# Shaping a minibinder for a bacterial recombinase domain

The target, a bacterial recombinase domain-containing protein: MKLPYGYVLAGEEIIVHEGKADVVRSIFEYYLVGASLGKIVDMLFAKSIPSPTGNPKWTRAAVDKLLTNKKYIPIVGMKVYLDTQFEKGHRCNVDYDKAGHPRKSTRYQSSSIEME

The starting minibinder, 91 residues long: MKGYKNSISEEEFDEKFENFWEEFEEEIKEKAKSGSDYEEIMEEFEAVVRSAAREIVSEYTSPEEVDRKTEIMADVVMDLFEDEVEELRRR

Predicted complex (target, then binder):
Amino acid sequence: MKLPYGYVLAGEEIIVHEGKADVVRSIFEYYLVGASLGKIVDMLFAKSIPSPTGNPKWTRAAVDKLLTNKKYIPIVGMKVYLDTQFEKGHRCNVDYDKAGHPRKSTRYQSSSIEME
Amino acid sequence: MKGYKNSISEEEFDEKFENFWEEFEEEIKEKAKSGSDYEEIMEEFEAVVRSAAREIVSEYTSPEEVDRKTEIMADVVMDLFEDEVEELRRR
Repeated sequence: MKLPYGYVLAGEEIIVHEGKADVVRSIFEYYLVGASLGKIVDMLFAKSIPSPTGNPKWTRAAVDKLLTNKKYIPIVGMKVYLDTQFEKGHRCNVDYDKAGHPRKSTRYQSSSIEME
Repeated sequence: MKGYKNSISEEEFDEKFENFWEEFEEEIKEKAKSGSDYEEIMEEFEAVVRSAAREIVSEYTSPEEVDRKTEIMADVVMDLFEDEVEELRRR
């Protein structure tokens, strides 16, 4: 159906758009150094990088969705992707505003989550 | 606590993960070809995946975080395996 941001058709093949792949890598890197979703949105806007739908400004939800999309493993690597999921789980254990993984499975193993 | 490194390089992690993935993929292919039920395959490998994820994560994660990170890694790996098993069974 639609290609994820960073991927394009070249003939009949799906390939990586290198300029957009660099944006994807930057989003993951900023997140892992501690930036909030809102700060990442502001950074993308300041650099005049439009959203996947062409809007001048990304939404926090669009950034969050990108960070959980396994299609980016080939671009950022497994470690960066996993570290991002670890960090998202860490941030979400107190406010429940997370991208997709069930709070109940982390609560099910509750001892580490409940400590913060 | 003791026996973990606080961090792991991307190169070291990639090596460990690729070794795990290659061995695991071979086992899935054999199980899928044997005619094993999809649900049985997924149940059997979930325990294996969780064990492997814990082994990898515990090398560079504090003890209090190991369980949480193990579950997250296992979920990611099992999601990838679902794609692989679906592909193998469609042929």

The site is mostly helical. Target I73, M78, Y81, L82 and F86 offer hydrophobic surface among charged K70, K79 and D83, and the binder faces them with helices 1 and 3. Residues belong to the binder unless marked as the target's.

All structures and binding outcomes here are computed, with no experiment behind them. Each candidate is compared with the parent sequence, the best design so far.

## The hydrophobic middle

Problem: F13 touches target M78, K79 and L82, while K69 and I72 meet target F86. Does F13→M + K69→I + I72→S strengthen, weaken or preserve predicted binding?

Solution: Weakens it greatly, by this estimate. No reliable pose emerges, possibly because the aromatic ring and isoleucine supply important packing.

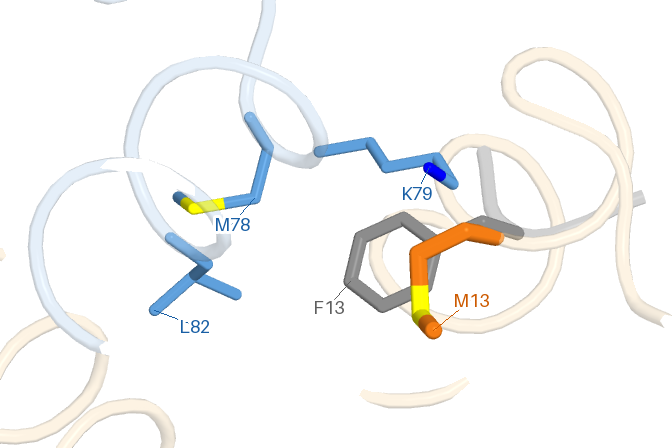
F13→M overlaid on the parent's pose, with the old side chain gray, the new one orange, and target M78, K79 and L82 blue. The close-ups each come from a single predicted structure, whose polar contacts are dashed; a bond that most other predictions lack is treated as absent in the text.

Problem: M1 has no stable contact, and V76 in helix 3 rests against target Y81 and L82. After M1→S + V76→I, does predicted binding go down?

Solution: No, it goes up, and this becomes the parent sequence. I76 also reaches target Q85, so its extra carbon probably fills spare room.

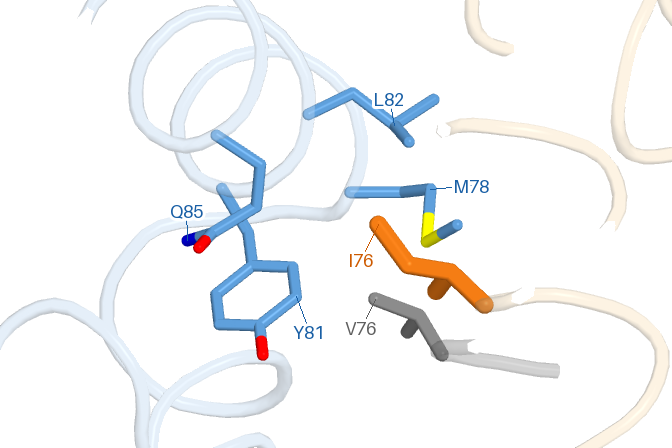
V76→I beside target M78, Y81, L82 and Q85.

## Helix 3 and target F86

Problem: R68 hydrogen-bonds to target F86's backbone, L80 touches target I73 and M78, and A47 lies outside the interface. Does A47→P + R68→K + L80→V strengthen or weaken the modelled complex?

Solution: Weakens it. The pose shifts, K68 leans on target F86, and V80 loses steady contact. Valine may be too short, and proline may strain helix 2.

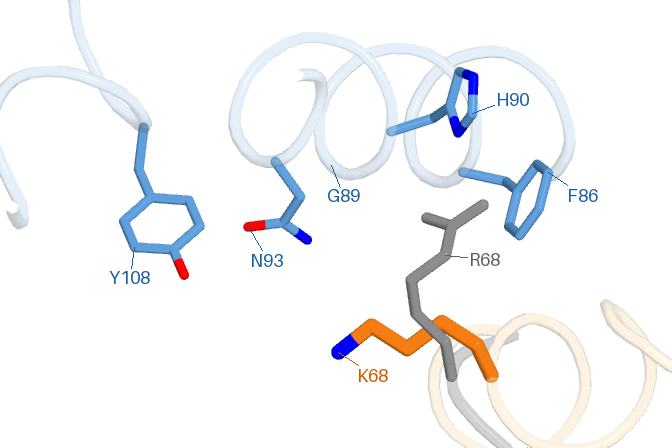
R68→K near target F86 and H90.

Problem: R68 contacts target F86 and H90, while E65, A74 and E84 have no steady target partners. Is E65→H + R68→K + A74→T + E84→F worth pursuing?

Solution: Yes, it is predicted to bind better and becomes the parent sequence. H65 and K68 both meet target F86, and a shifted pose lets D14 hydrogen-bond to target M78's backbone. Either feature could help, though no mutation is isolated.

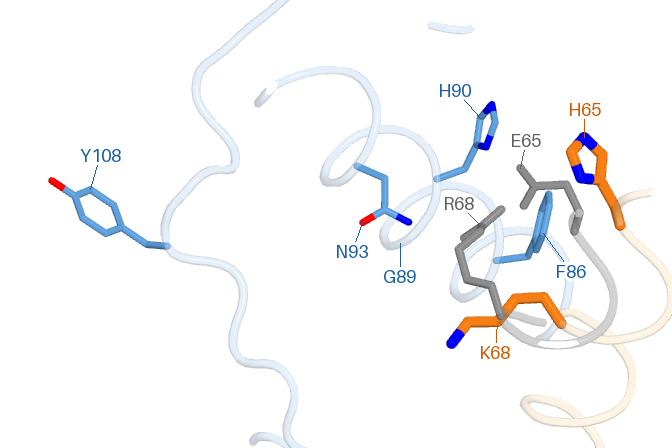
R68→K + E65→H near target F86 and H90.

## Around target M78

Problem: F13 and F17 in helix 1 cover target M78, while D79 and D83 form salt bridges with target K70. Is F13→I + F17→Y + D79→M + D83→F expected to increase affinity?

Solution: No, a large decrease is expected, with no dependable pose. Removing the lysine's acidic partners and reshaping the aromatic pair are both plausible causes.

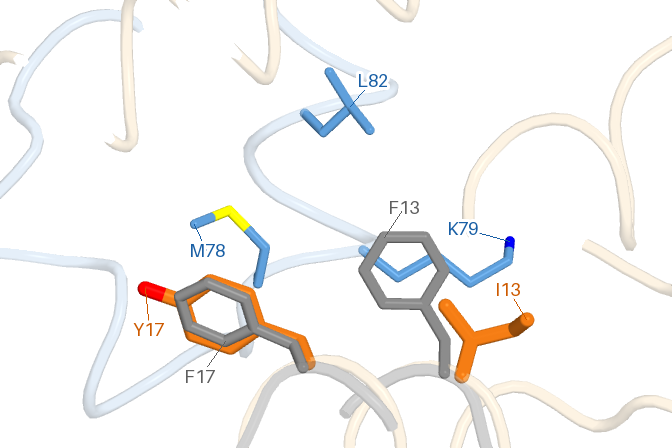
F13→I + F17→Y on the parent's pose, beside target M78, K79 and L82.

Problem: E10 touches target V80, and F13 lies across target M78, K79 and L82. What is the best estimate for binding after E10→Y + F13→Q?

Solution: Much weaker, as computed. Y10 keeps target V80, but Q13 retains only target K79. Polar glutamine likely covers the hydrophobic patch poorly.

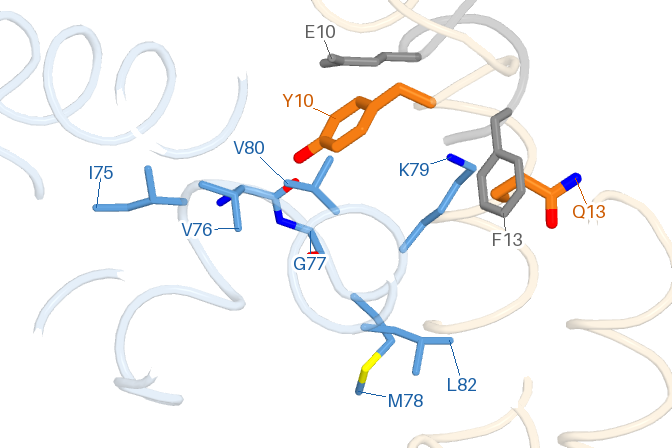
E10→Y + F13→Q beside target M78, K79, V80 and L82.

Problem: F17 contacts target M78, and M73 contacts target L82. After F17→M + M73→G, does predicted binding drop?

Solution: Yes, it drops. Both replacements merely graze those partners. Glycine has no side chain, so it probably leaves a gap and may loosen helix 3.

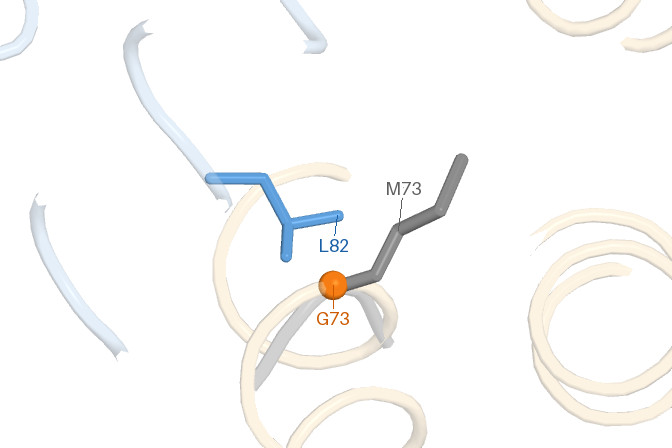
M73→G beside target L82, with the parent overlaid on the new pose.

Problem: F13 spans target M78, K79 and L82, D14 hydrogen-bonds to the backbone there, and L80 meets target I73. Does F13→M + D14→N + L80→A strengthen or weaken the modelled complex?

Solution: Weakens it sharply. M13 misses target L82, N14 loses the hydrogen bonds, and A80 only brushes target K70. Thinner packing and the loss of a charged hydrogen-bond acceptor may both contribute.

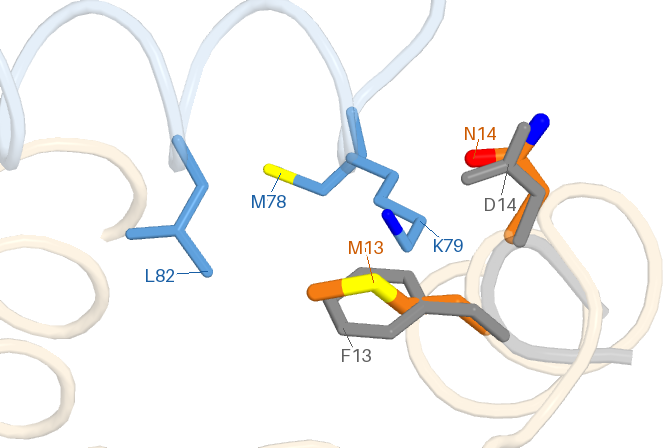
F13→M + D14→N near target M78, K79 and L82, with the parent overlaid on the new pose.

## Around target L82 and D83

Problem: K69 touches target L82 and F86 and pairs with target D83, while D79 pairs with target K70. Is K69→A + D79→N worth pursuing?

Solution: No, predicted binding is far worse, and the binder's placement is uncertain. Each mutation removes a salt-bridging charge, which may explain the loss.

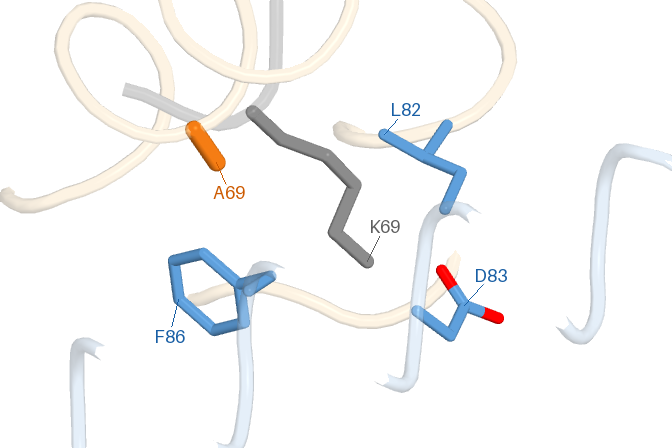
K69→A on the parent's pose, beside target L82, D83 and F86.

Problem: E10 and F17 touch target V80 and M78 respectively, Y60 in helix 2 hydrogen-bonds to target D83, and I72 sits against target L82, Q85 and F86. Is E10→D + F17→Y + Y60→F + I72→R expected to raise affinity?

Solution: No, a steep fall is expected, without a credible pose. Charged arginine in a largely hydrophobic spot is one suspect among several.

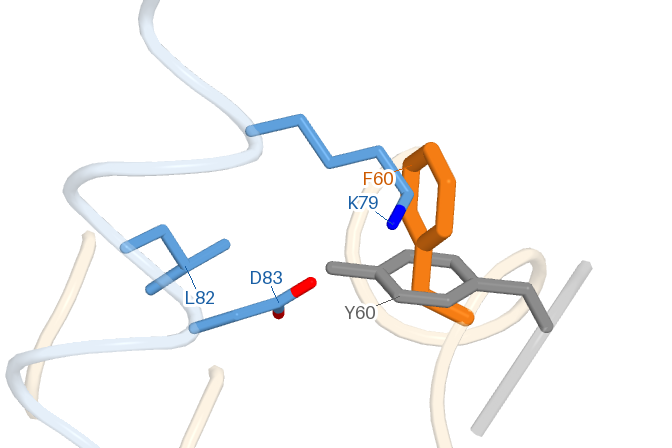
Y60→F on the parent's pose, beside target K79, L82 and D83.

Problem: K69 pairs with target D83 and, like I72, touches target L82 and F86. Does K69→E + I72→V strengthen, weaken or preserve predicted binding?

Solution: Weakens it greatly, by this estimate, leaving the pose unresolved. Glutamate likely repels target D83, and valine offers less packing surface.

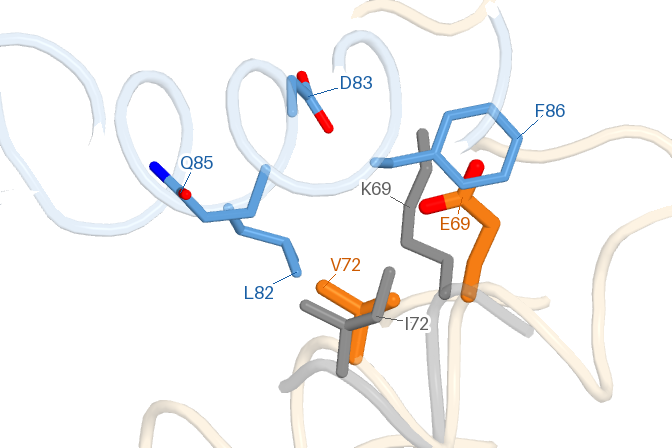
K69→E + I72→V on the parent's pose, beside target L82, D83, Q85 and F86.

## Helix 1 and target K79

Problem: K2 and G3 make no lasting target contact, and S9 skims target K79. After K2→N + G3→N + S9→E, does predicted binding go down?

Solution: No, it goes up, giving a new parent sequence. The pose shifts, Y60 loses its hydrogen bond to target D83, and E9 still only skims target K79. The contacts do not explain the gain.

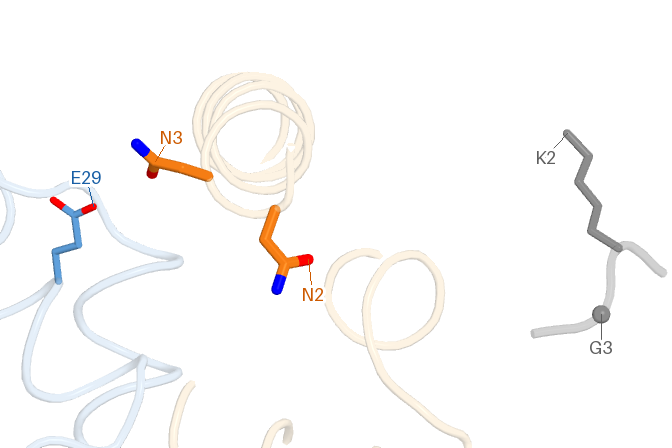
K2→N + G3→N with target E29, the parent overlaid on the new pose.

Problem: E9 and Y60 graze target K79, D14 bonds to the backbone of target M78 and K79, and binder D83 pairs with target K70. Does E9→W + D14→L + Y60→K + D83→Q strengthen or weaken the modelled complex?

Solution: Weakens it severely, and no convincing pose remains. Leucine cannot make aspartate's hydrogen bonds, nor glutamine its salt bridge, so lost polar anchoring is a likely cause.

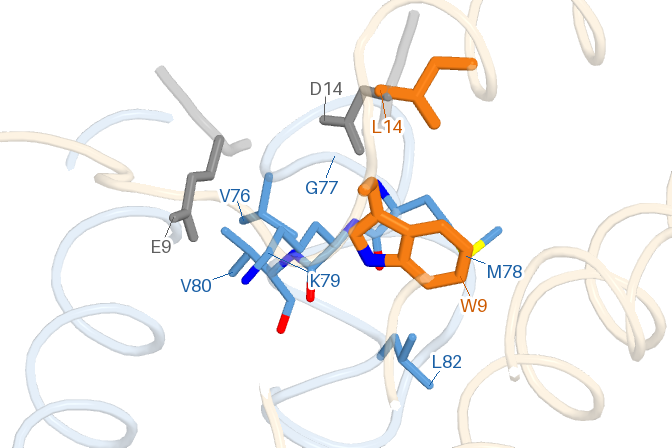
E9→W + D14→L on the parent's pose, near target G77, M78 and K79.

Problem: D14 nestles against target G77 and bonds to the adjoining backbone, while I72 meets target L82, Q85 and F86. Is D14→E + I72→R worth pursuing?

Solution: No, it is predicted to bind far worse and cannot be reliably placed. Glutamate keeps the charge but may overshoot the backbone, and arginine again seems ill-suited to position 72.

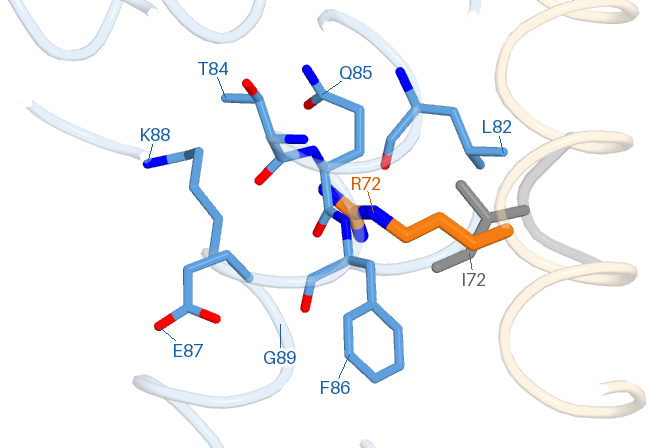
I72→R on the parent's pose, near target L82, Q85 and F86.

## Across the helical face

Problem: N3 is free of the target, E9 brushes target K79, F13 covers target M78, K79 and L82, and K69 pairs with target D83. Is N3→T + E9→Q + F13→T + K69→F expected to increase affinity?

Solution: No, a large decrease is expected, with no trustworthy pose. Threonine probably cannot replace the ring's surface, and F69 cannot form a salt bridge.

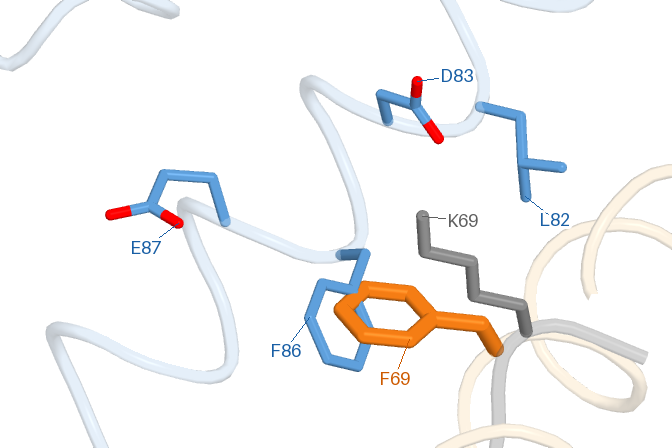
K69→F on the parent's pose, near target L82, D83 and F86.

Problem: V57 grazes target L82, D75 has no steady partner, I76 contacts target M78, Y81 and L82, and L80 meets target I73. What is the best estimate for binding after V57→I + D75→S + I76→T + L80→F?

Solution: Weaker, as computed. In a shifted pose, I57 settles against target L82 and F80 adds target K70, but T76 keeps only target Y81 and D79 loses its salt bridge. Those losses apparently outweigh the added packing.

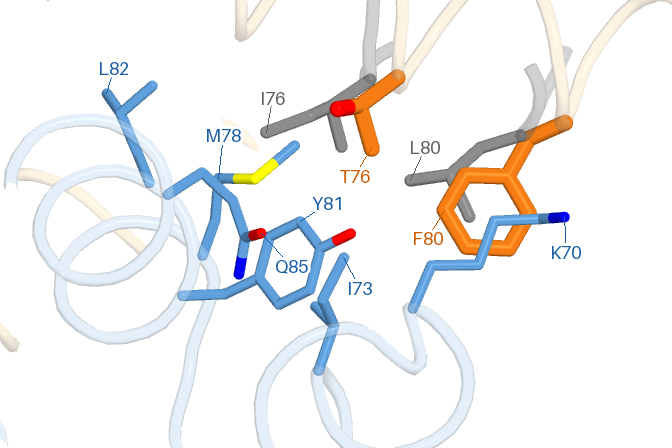
I76→T + L80→F beside target K70, I73, M78, Y81 and L82.

Problem: N3 makes no stable contact, F13 and I72 flank target L82, and K69 pairs with target D83. After N3→D + F13→Y + K69→Y + I72→V, does predicted binding fall?

Solution: Yes, steeply, and the pose is uncertain. The missing positive charge could be responsible, as could a hydroxyl crowding position 13 or the smaller valine.

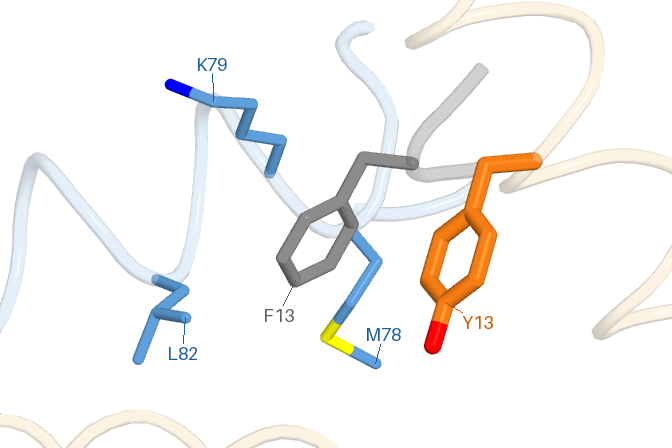
F13→Y on the parent's pose, beside target M78, K79 and L82.

## The whole interface

The best design carries M1→S + K2→N + G3→N + S9→E + E65→H + R68→K + A74→T + V76→I + E84→F. Its interface is confidently modelled, and its predicted binding is far better than the starting design's.

Its sequence: SNNYKNSIEEEEFDEKFENFWEEFEEEIKEKAKSGSDYEEIMEEFEAVVRSAAREIVSEYTSPEHVDKKTEIMTDIVMDLFEDFVEELRRR

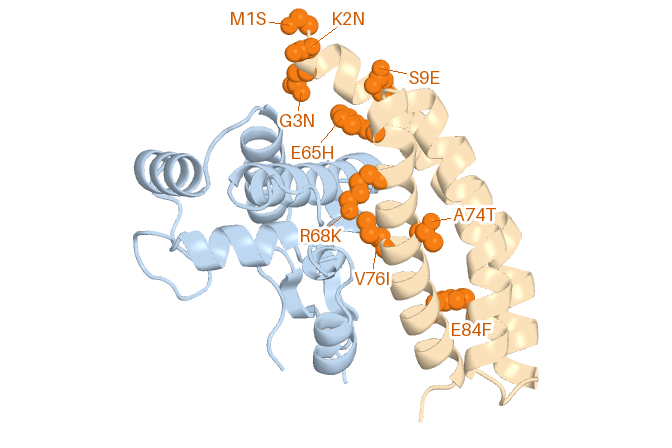
The final complex, with the target pale blue, the binder pale orange, and side chains that differ from the start as orange spheres.

The predictions favor a well-filled hydrophobic middle: phenylalanines at 13 and 17 over target M78, isoleucines at 72 and 76 with M73 around target L82, and L80 against target I73. At one edge, H65 and K68 rest on target F86.

They also favor matched polar partners: a short acidic side chain at 14 for the backbone of target M78 and K79, lysine at 69 for target D83, and aspartates at 79 and 83 for target K70.

Since every candidate combines mutations, these preferences are inferences. With that caution, the predictions favor avoiding smaller or more polar residues in the middle, arginine at 72, proline within helix 2, and any loss or reversal of the salt-bridging charges.